# An antibody Fv against an ArnR1-like winged helix domain

Target, an ArnR1-like winged helix-turn-helix domain-containing protein from the TACK group: MWWRLLKFKRSYYEIIYDILRFCVKPRRISGIAQHCNLNTVNAKKYLEELTRKGLIKKIDDSYITSEKGFEYLKAFEEFYRLLFA

Starting Fv: VH: DVQLQESGPSLVKPSQTLSLTCSVTGDSVTSRGWSWIRKFPGNRLEYMGYVKLDGDTVYNPSLKSRISITRDTSKNQYYLDLNSVTTEDTATYYCANYQLEYWGQGTLVTVSA VL: DIVLTQSPATLSVTPGNSVSLSCRASQSVSFFLHWYQQKSHESPRLLIKFAEELASGIPSRFSGSGSGTDFTLSINSVETEDFGMYFCQQSLGSIGTFGGGTKLEIK

Folding the sequences together gives this model.
Amino acid sequence: MWWRLLKFKRSYYEIIYDILRFCVKPRRISGIAQHCNLNTVNAKKYLEELTRKGLIKKIDDSYITSEKGFEYLKAFEEFYRLLFA
Amino acid sequence: DVQLQESGPSLVKPSQTLSLTCSVTGDSVTSRGWSWIRKFPGNRLEYMGYVKLDGDTVYNPSLKSRISITRDTSKNQYYLDLNSVTTEDTATYYCANYQLEYWGQGTLVTVSA
Amino acid sequence: DIVLTQSPATLSVTPGNSVSLSCRASQSVSFFLHWYQQKSHESPRLLIKFAEELASGIPSRFSGSGSGTDFTLSINSVETEDFGMYFCQQSLGSIGTFGGGTKLEIK
């Protein structure tokens, strides 16, 4: 993703993007933490908030991006295209 | 298992309103976003618009002055109204969910004098 | 408007051989690219979602690849039931658009 190339500290919204992008397929919390470069405590906090907002669904021990979550991904892509195109 | 079925007239005269119904079974009409798609003669597909979970709608700009998508939670149905049709609106009309995973059978609507 | 250009328009293949179908977008659609099959007198059937993810119930001989502007649908060892139309569709824009289709026919 473009912000990774800039080597800046990720914003809250970029971390949410990374989580939702990874969870297009069902993922467990340990995989999410590893992929998104988060410790498990922070990953759990993000996942609880994302679940509360309806951006991600928890099914058993896995998380999958919801329809609302896909709308977030689309909006984020359009925002960054306009800002950095 | 989600199932969709279109219903409505097969023939509509120019300048009239084309009105179609999609009946949804196996899921609530309020649990997902729902779409209308049409396929013209010659195999061209067009995404017409959709209604979101919250009831808000998004329409193809080419149709925005003519199209309306609504839903009825008590009947578990959603609807397409396309105003002021011309022969260029002749197509097979499909209902589908927002992500286009589930499709109805399609219904051919001919616009002819 | 995001235009999707599919090539070739028609692809003739002997069953058992493998094929690749191309979809090219006029601007980046990231991974928001999906593939559909439509046989005569049937509704479209989702094959691949989000560029690479096989849809539920779709045989593993179908696969997708690509990101951004260039996407490929691959069918390994084409079977007789695979003949028909194939469409790509992007969902990044507020209203999705479809490619013009590729007809897969028996050689």

The site is mostly helical. The target's Tyr17, Arg21 and Val24 lie on one helix, with Lys25 in the following loop, and a second helical stretch presents Glu67, Phe70, Glu71, Leu73, Lys74 and Glu77. The heavy chain sits by Glu67 and Glu71, while the light chain spans the surface from Lys25 to Glu77.

All structures and effects here come from computation, and none has been measured experimentally. Numbering is sequential along each chain, and binder residues are labelled heavy or light. Each candidate is made from the incumbent, the best design so far, and compared with it.

## CDR-L2 beside Val24 and Lys25

The first candidate changes light Glu53 to Ile, and the modelled interface improves. The glutamate packs against the target's Lys25 alone, whereas isoleucine also reaches Val24. Although an acid seems a natural partner for lysine, a branched hydrocarbon probably better suits the valine and the nonpolar stem of Lys25. This candidate becomes the incumbent.

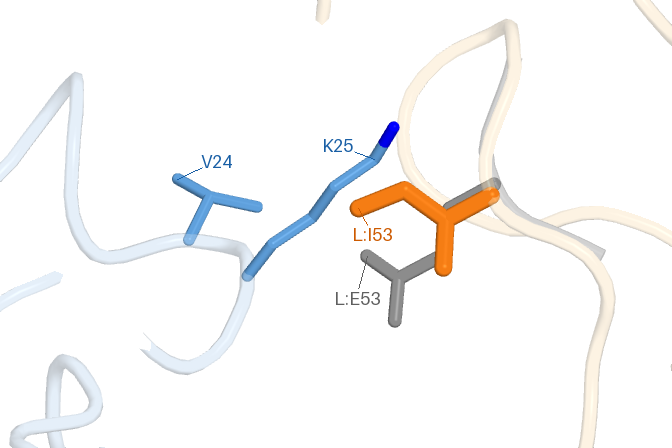
Light Glu53 to Ile beside target Val24 and Lys25, with the old side chain gray, the new one orange and target residues blue. These views use one predicted model apiece and draw its polar contacts as dashes; the description keeps to bonds found in a majority of the models.

Combining light Phe50 to Leu with light Ile53 to Leu is computed to be unfavorable. Leu50 keeps the contact with the target's Phe70 and Leu53 keeps Lys25, but both let go of Val24. Uncovering that valine is a plausible cost, though it cannot be assigned to either mutation alone.

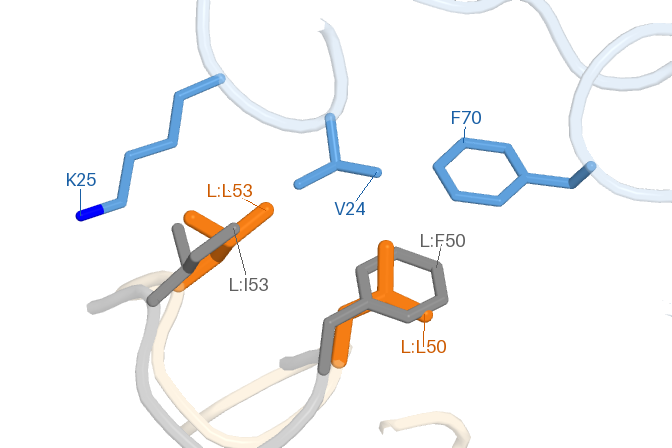
Light Phe50 to Leu and Ile53 to Leu, with target Val24, Lys25 and Phe70.

## CDR-L1 and CDR-L3 across the helices

With light Phe31 to Tyr and light Phe32 to Leu, the modelled interface deteriorates sharply. In the incumbent, Phe31 lies against the target's Arg21 and Val24, and Phe32 against Leu73 and Lys74. The candidate cannot be placed reliably on the target, so it is unclear whether the added hydroxyl, the lost ring or both are responsible.

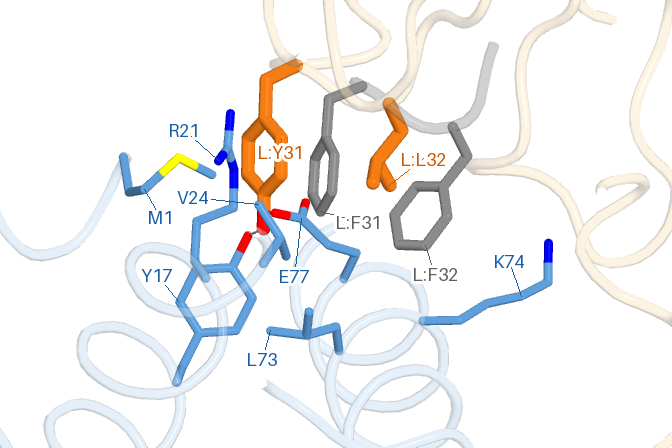
Light Phe31 to Tyr and Phe32 to Leu, with target residues including Arg21, Val24, Leu73 and Lys74.

Light Phe31 to Val together with light Ser91 to Ala is computed to be strongly unfavorable, and again no dependable binding mode emerges. Valine may be too short to span the target's Arg21 and Val24. Ser91 hydrogen-bonds to the target's Lys74 through its backbone, which alanine retains, so any effect there would likely be indirect.

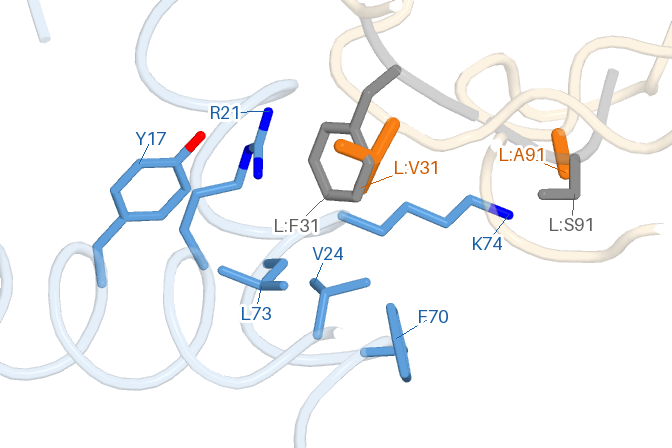
Light Phe31 to Val and Ser91 to Ala, with target residues including Arg21, Val24 and Lys74.

Changing light Leu92 to Gly makes the modelled interface deteriorate. Leucine rests on the target's Lys74 and Glu77, while glycine only grazes Lys74. The backbone of light Gly93 gains a hydrogen bond to that lysine, but this apparently does not make up for the lost packing.

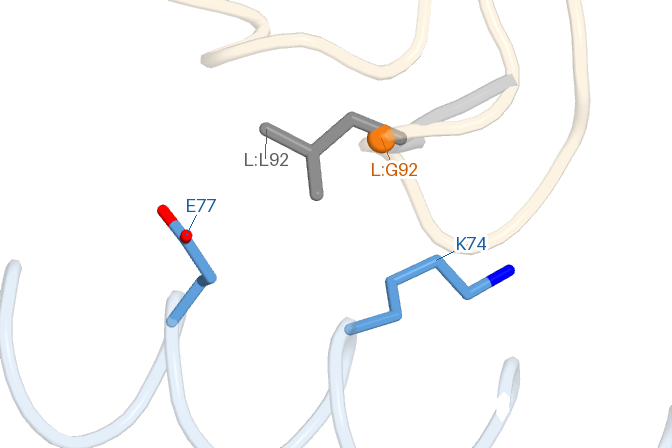
Light Leu92 to Gly beside target Lys74 and Glu77.

## CDR-H1 and the light-chain contacts

Pairing heavy Gly33 to Pro with light Ser30 to Ile is computed to be highly unfavorable. Gly33 lies at the edge of contact with the target's Glu67, and Ser30 both hydrogen-bonds to and packs against Glu77. Proline has no backbone NH and isoleucine no hydroxyl, so each removes a potential donor near an acid. The candidate's position on the target is too uncertain to test that explanation.

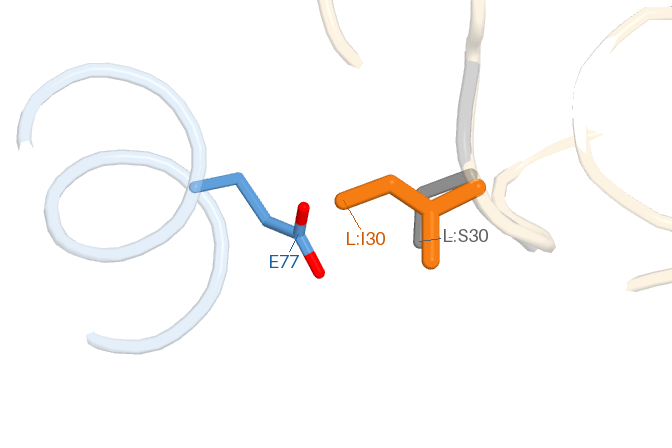
Light Ser30 to Ile near target Glu77, with the variant overlaid on the earlier design's pose.

Heavy Gly33 to Ala is tried alone, and the modelled interface deteriorates greatly. The faint contact with the target's Glu67 disappears. Heavy Gln99 gains a hydrogen bond to Glu67 and light Phe31 reaches Leu73, but light Phe50 loses Val24 and light Leu92 loses both Lys74 and Glu77. Such distant changes suggest that one extra methyl group shifts how the whole Fv sits.

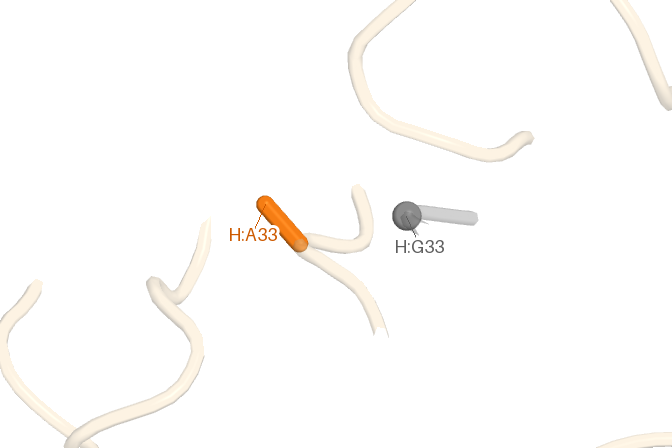
Heavy Gly33 to Ala, with no target residue near enough to be drawn.

For light Phe31 to Pro with light Leu92 to Ile, the computed result is very unfavorable. The original residues cover the target's Arg21 and Val24 on one side and Lys74 and Glu77 on the other, and the candidate has no trustworthy pose. Proline removes a ring's broad face and constrains the loop, while isoleucine branches closer to the backbone than leucine. Either could matter.

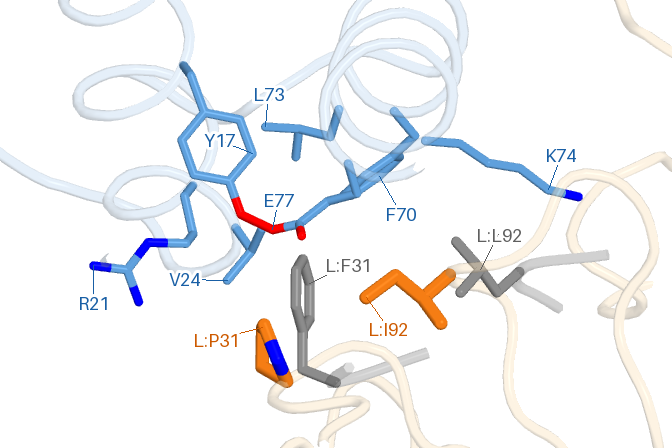
Light Phe31 to Pro and Leu92 to Ile, with target residues including Arg21, Val24, Lys74 and Glu77.

## The heavy chain at Glu67 and Phe70

When heavy Gln99 changes to Leu, the modelled interface improves. Glutamine only brushes the target's Phe70, whereas leucine packs against it, giving the aromatic ring a nonpolar partner that likely explains the gain. Light Phe32 also picks up the target's Glu77. Lys74 loses its hydrogen bonds to heavy Tyr98 and the light Ser91 backbone, and forms one with the light Gly93 backbone. The incumbent now carries heavy Leu99 and light Ile53.

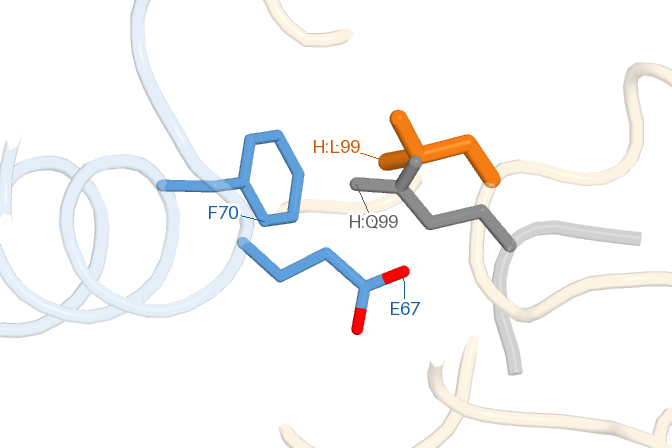
Heavy Gln99 to Leu beside target Glu67 and Phe70.

Heavy Leu53 to Ile leaves the modelled interface essentially unchanged. Isoleucine turns a marginal contact with the target's Glu67 into closer packing, but hydrocarbon against an acidic residue seems to add little here. The mutation is not kept.

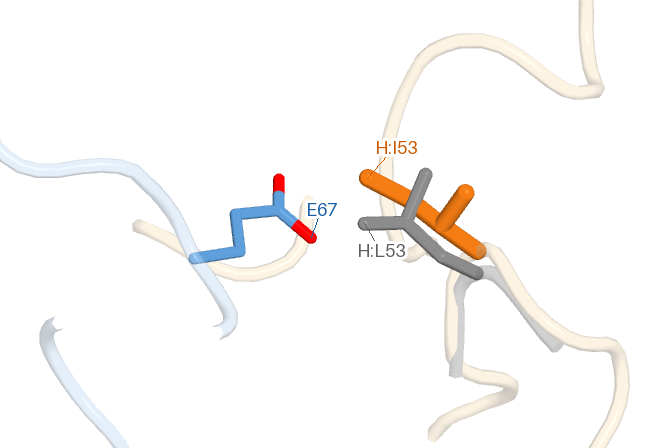
Heavy Leu53 to Ile beside target Glu67.

The next candidate joins heavy Tyr98 to Asn with light Phe32 to Leu, and the modelled interface deteriorates severely. Tyr98 packs on the target's Glu67 and hydrogen-bonds to Glu71, but the shorter asparagine only skims Glu67. Leu32 loses Leu73 and retains just a trace of contact with Lys74 and Glu77. Light Phe31 and Phe50 both leave Val24, and light Leu92 leaves Lys74. New contacts with the target's Glu67, Lys68 and Arg81 do not compensate, which suggests that one or both rings help hold the Fv in position.

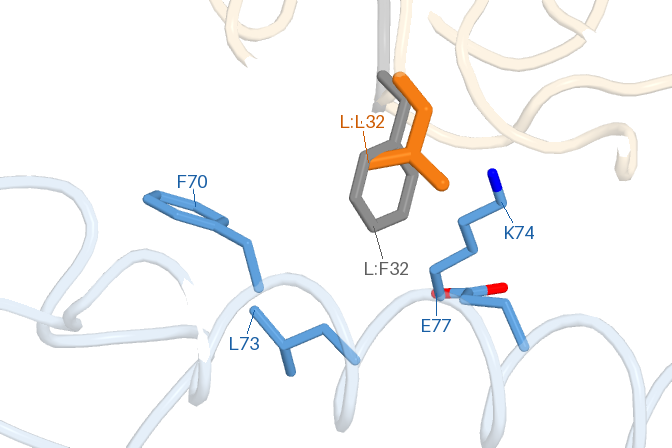
Light Phe32 to Leu, with target Phe70, Leu73, Lys74 and Glu77.

Heavy Tyr98 to Lys plus light Phe31 to Glu is computed to be strongly unfavorable. The charges look complementary, with lysine near the target's Glu67 and Glu71 and glutamate near Arg21, yet the model finds no convincing placement. Charge pairing may be a poor substitute for aromatic packing at one or both positions.

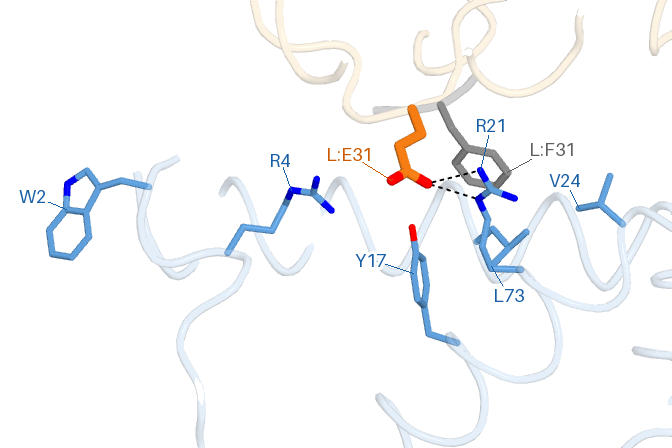
Light Phe31 to Glu, with target residues including Tyr17, Arg21, Val24 and Leu73.

## Around Glu77, Val24 and Glu67

With light Ser30 to Leu as the only mutation, the modelled interface deteriorates drastically. Serine hydrogen-bonds to the target's Glu77, which leucine's side chain cannot do, and the complex no longer has a well-defined pose. Lost polarity or added bulk could be the cause, and either would also fit the earlier isoleucine candidate.

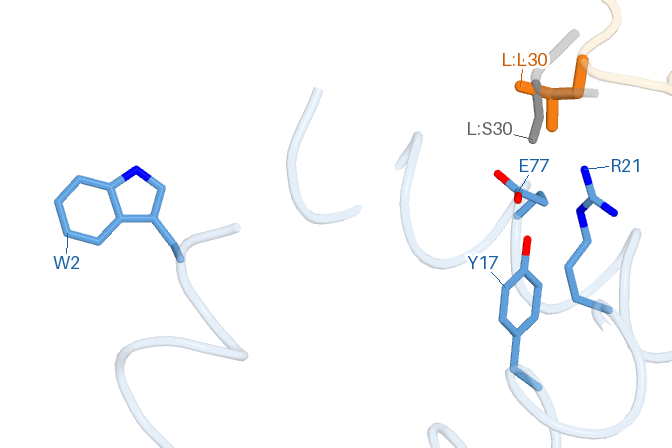
Light Ser30 to Leu, with target Trp2, Tyr17, Arg21 and Glu77.

Light Phe50 to Val is computed to be unfavorable. The ring bridges the target's Val24 and Phe70, while valine hardly reaches either, and light Phe31 loses Val24 as well. Heavy Tyr98 and the light Ser91 backbone regain hydrogen bonds to Lys74, and heavy Leu99 packs on Glu67, without offsetting the loss. As with leucine, the replacement seems too small for this gap.

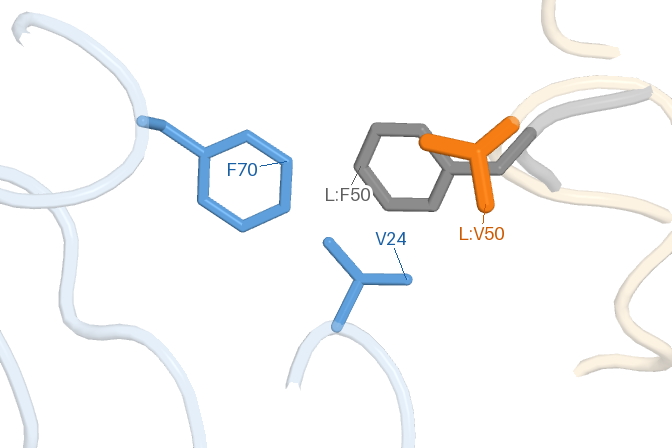
Light Phe50 to Val beside target Val24 and Phe70.

Heavy Leu53 to Ile returns alongside light Ala51 to Ile, and the modelled interface improves. Heavy Ile53 again packs on the target's Glu67, light position 51 has no consistent target contact before or after, and light Leu92 loses Lys74. The contacts do not explain the gain. Since the heavy mutation was neutral alone, light Ile51 or the combination is the likely source, perhaps through support for the neighboring loops. Both mutations enter the incumbent.

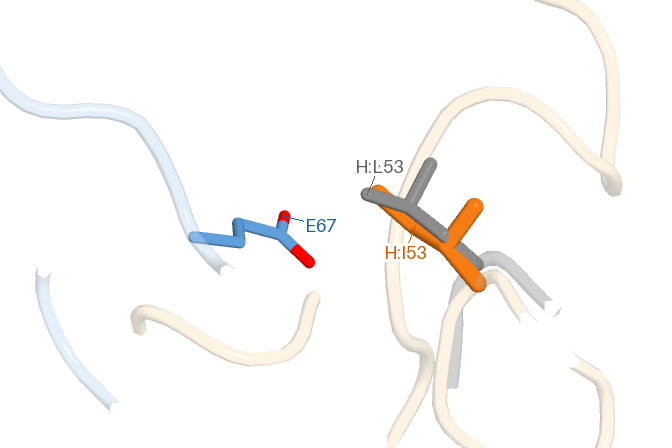
Heavy Leu53 to Ile next to target Glu67.

Changing heavy Tyr98 to Glu is computed to be highly unfavorable. In place of packing on the target's Glu67 and a hydrogen bond to Glu71, it sets a negative charge close to both. Heavy Leu99 gains contact with Glu67, and the backbone hydrogen bond to Lys74 moves from light Gly93 to Ser91. Repulsion probably adds to the loss of the ring, which the asparagine and lysine candidates also lack.

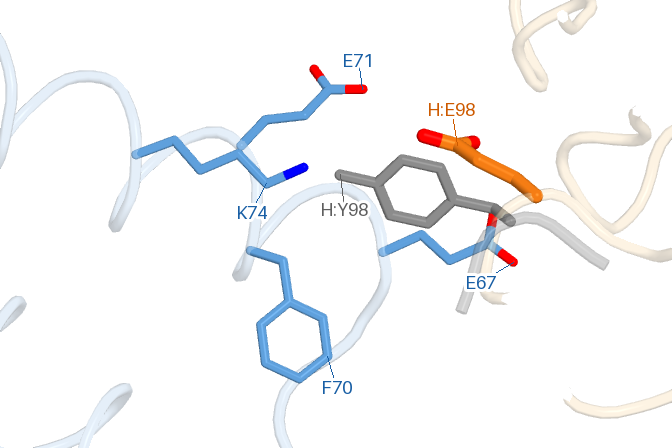
Heavy Tyr98 to Glu, with target Glu67, Phe70, Glu71 and Lys74.

## The resulting interface

The best design carries heavy Leu53 to Ile, heavy Gln99 to Leu, light Ala51 to Ile and light Glu53 to Ile. Its modelled interface is much improved over the start, and is predicted with moderate confidence.

Final Fv: VH: DVQLQESGPSLVKPSQTLSLTCSVTGDSVTSRGWSWIRKFPGNRLEYMGYVKIDGDTVYNPSLKSRISITRDTSKNQYYLDLNSVTTEDTATYYCANYLLEYWGQGTLVTVSA VL: DIVLTQSPATLSVTPGNSVSLSCRASQSVSFFLHWYQQKSHESPRLLIKFIEILASGIPSRFSGSGSGTDFTLSINSVETEDFGMYFCQQSLGSIGTFGGGTKLEIK

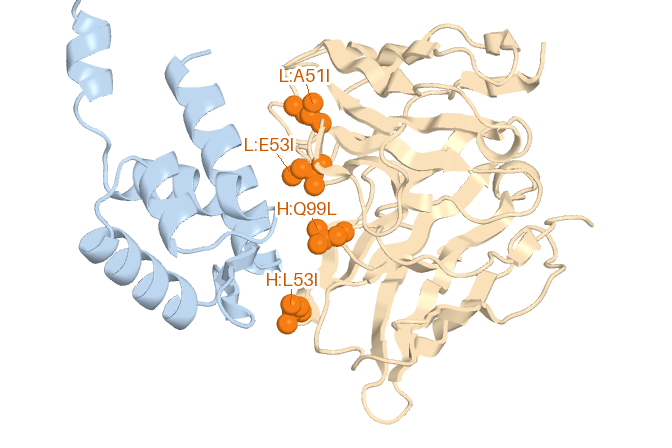
The final complex, with the target pale blue, the binder pale orange and side chains that differ from the start as orange spheres.

The predictions favor nonpolar cover over the target's Val24 and Phe70, with light Phe50 bridging them, heavy Leu99 on Phe70 and light Ile53 alongside at Lys25. They also favor keeping light Phe31 on Arg21 and Val24 and light Phe32 on Leu73, Lys74 and Glu77, although neither ring is tested alone. Light Ile51, paired with heavy Ile53, appears to help indirectly.

The target's acidic residues are best served, in these models, by heavy Tyr98 across Glu67 and Glu71, heavy Gly33 with its backbone hydrogen bond to Glu67 in the final design, and a small polar light Ser30 beside the packing of light Leu92 at Glu77. Lys74 accepts different backbone partners in CDR-L3. The predictions argue against shrinking the aromatic residues, adding a side chain at heavy 33, removing the one at light 92, placing a bulky hydrophobe at light 30 or putting an acid at heavy 98.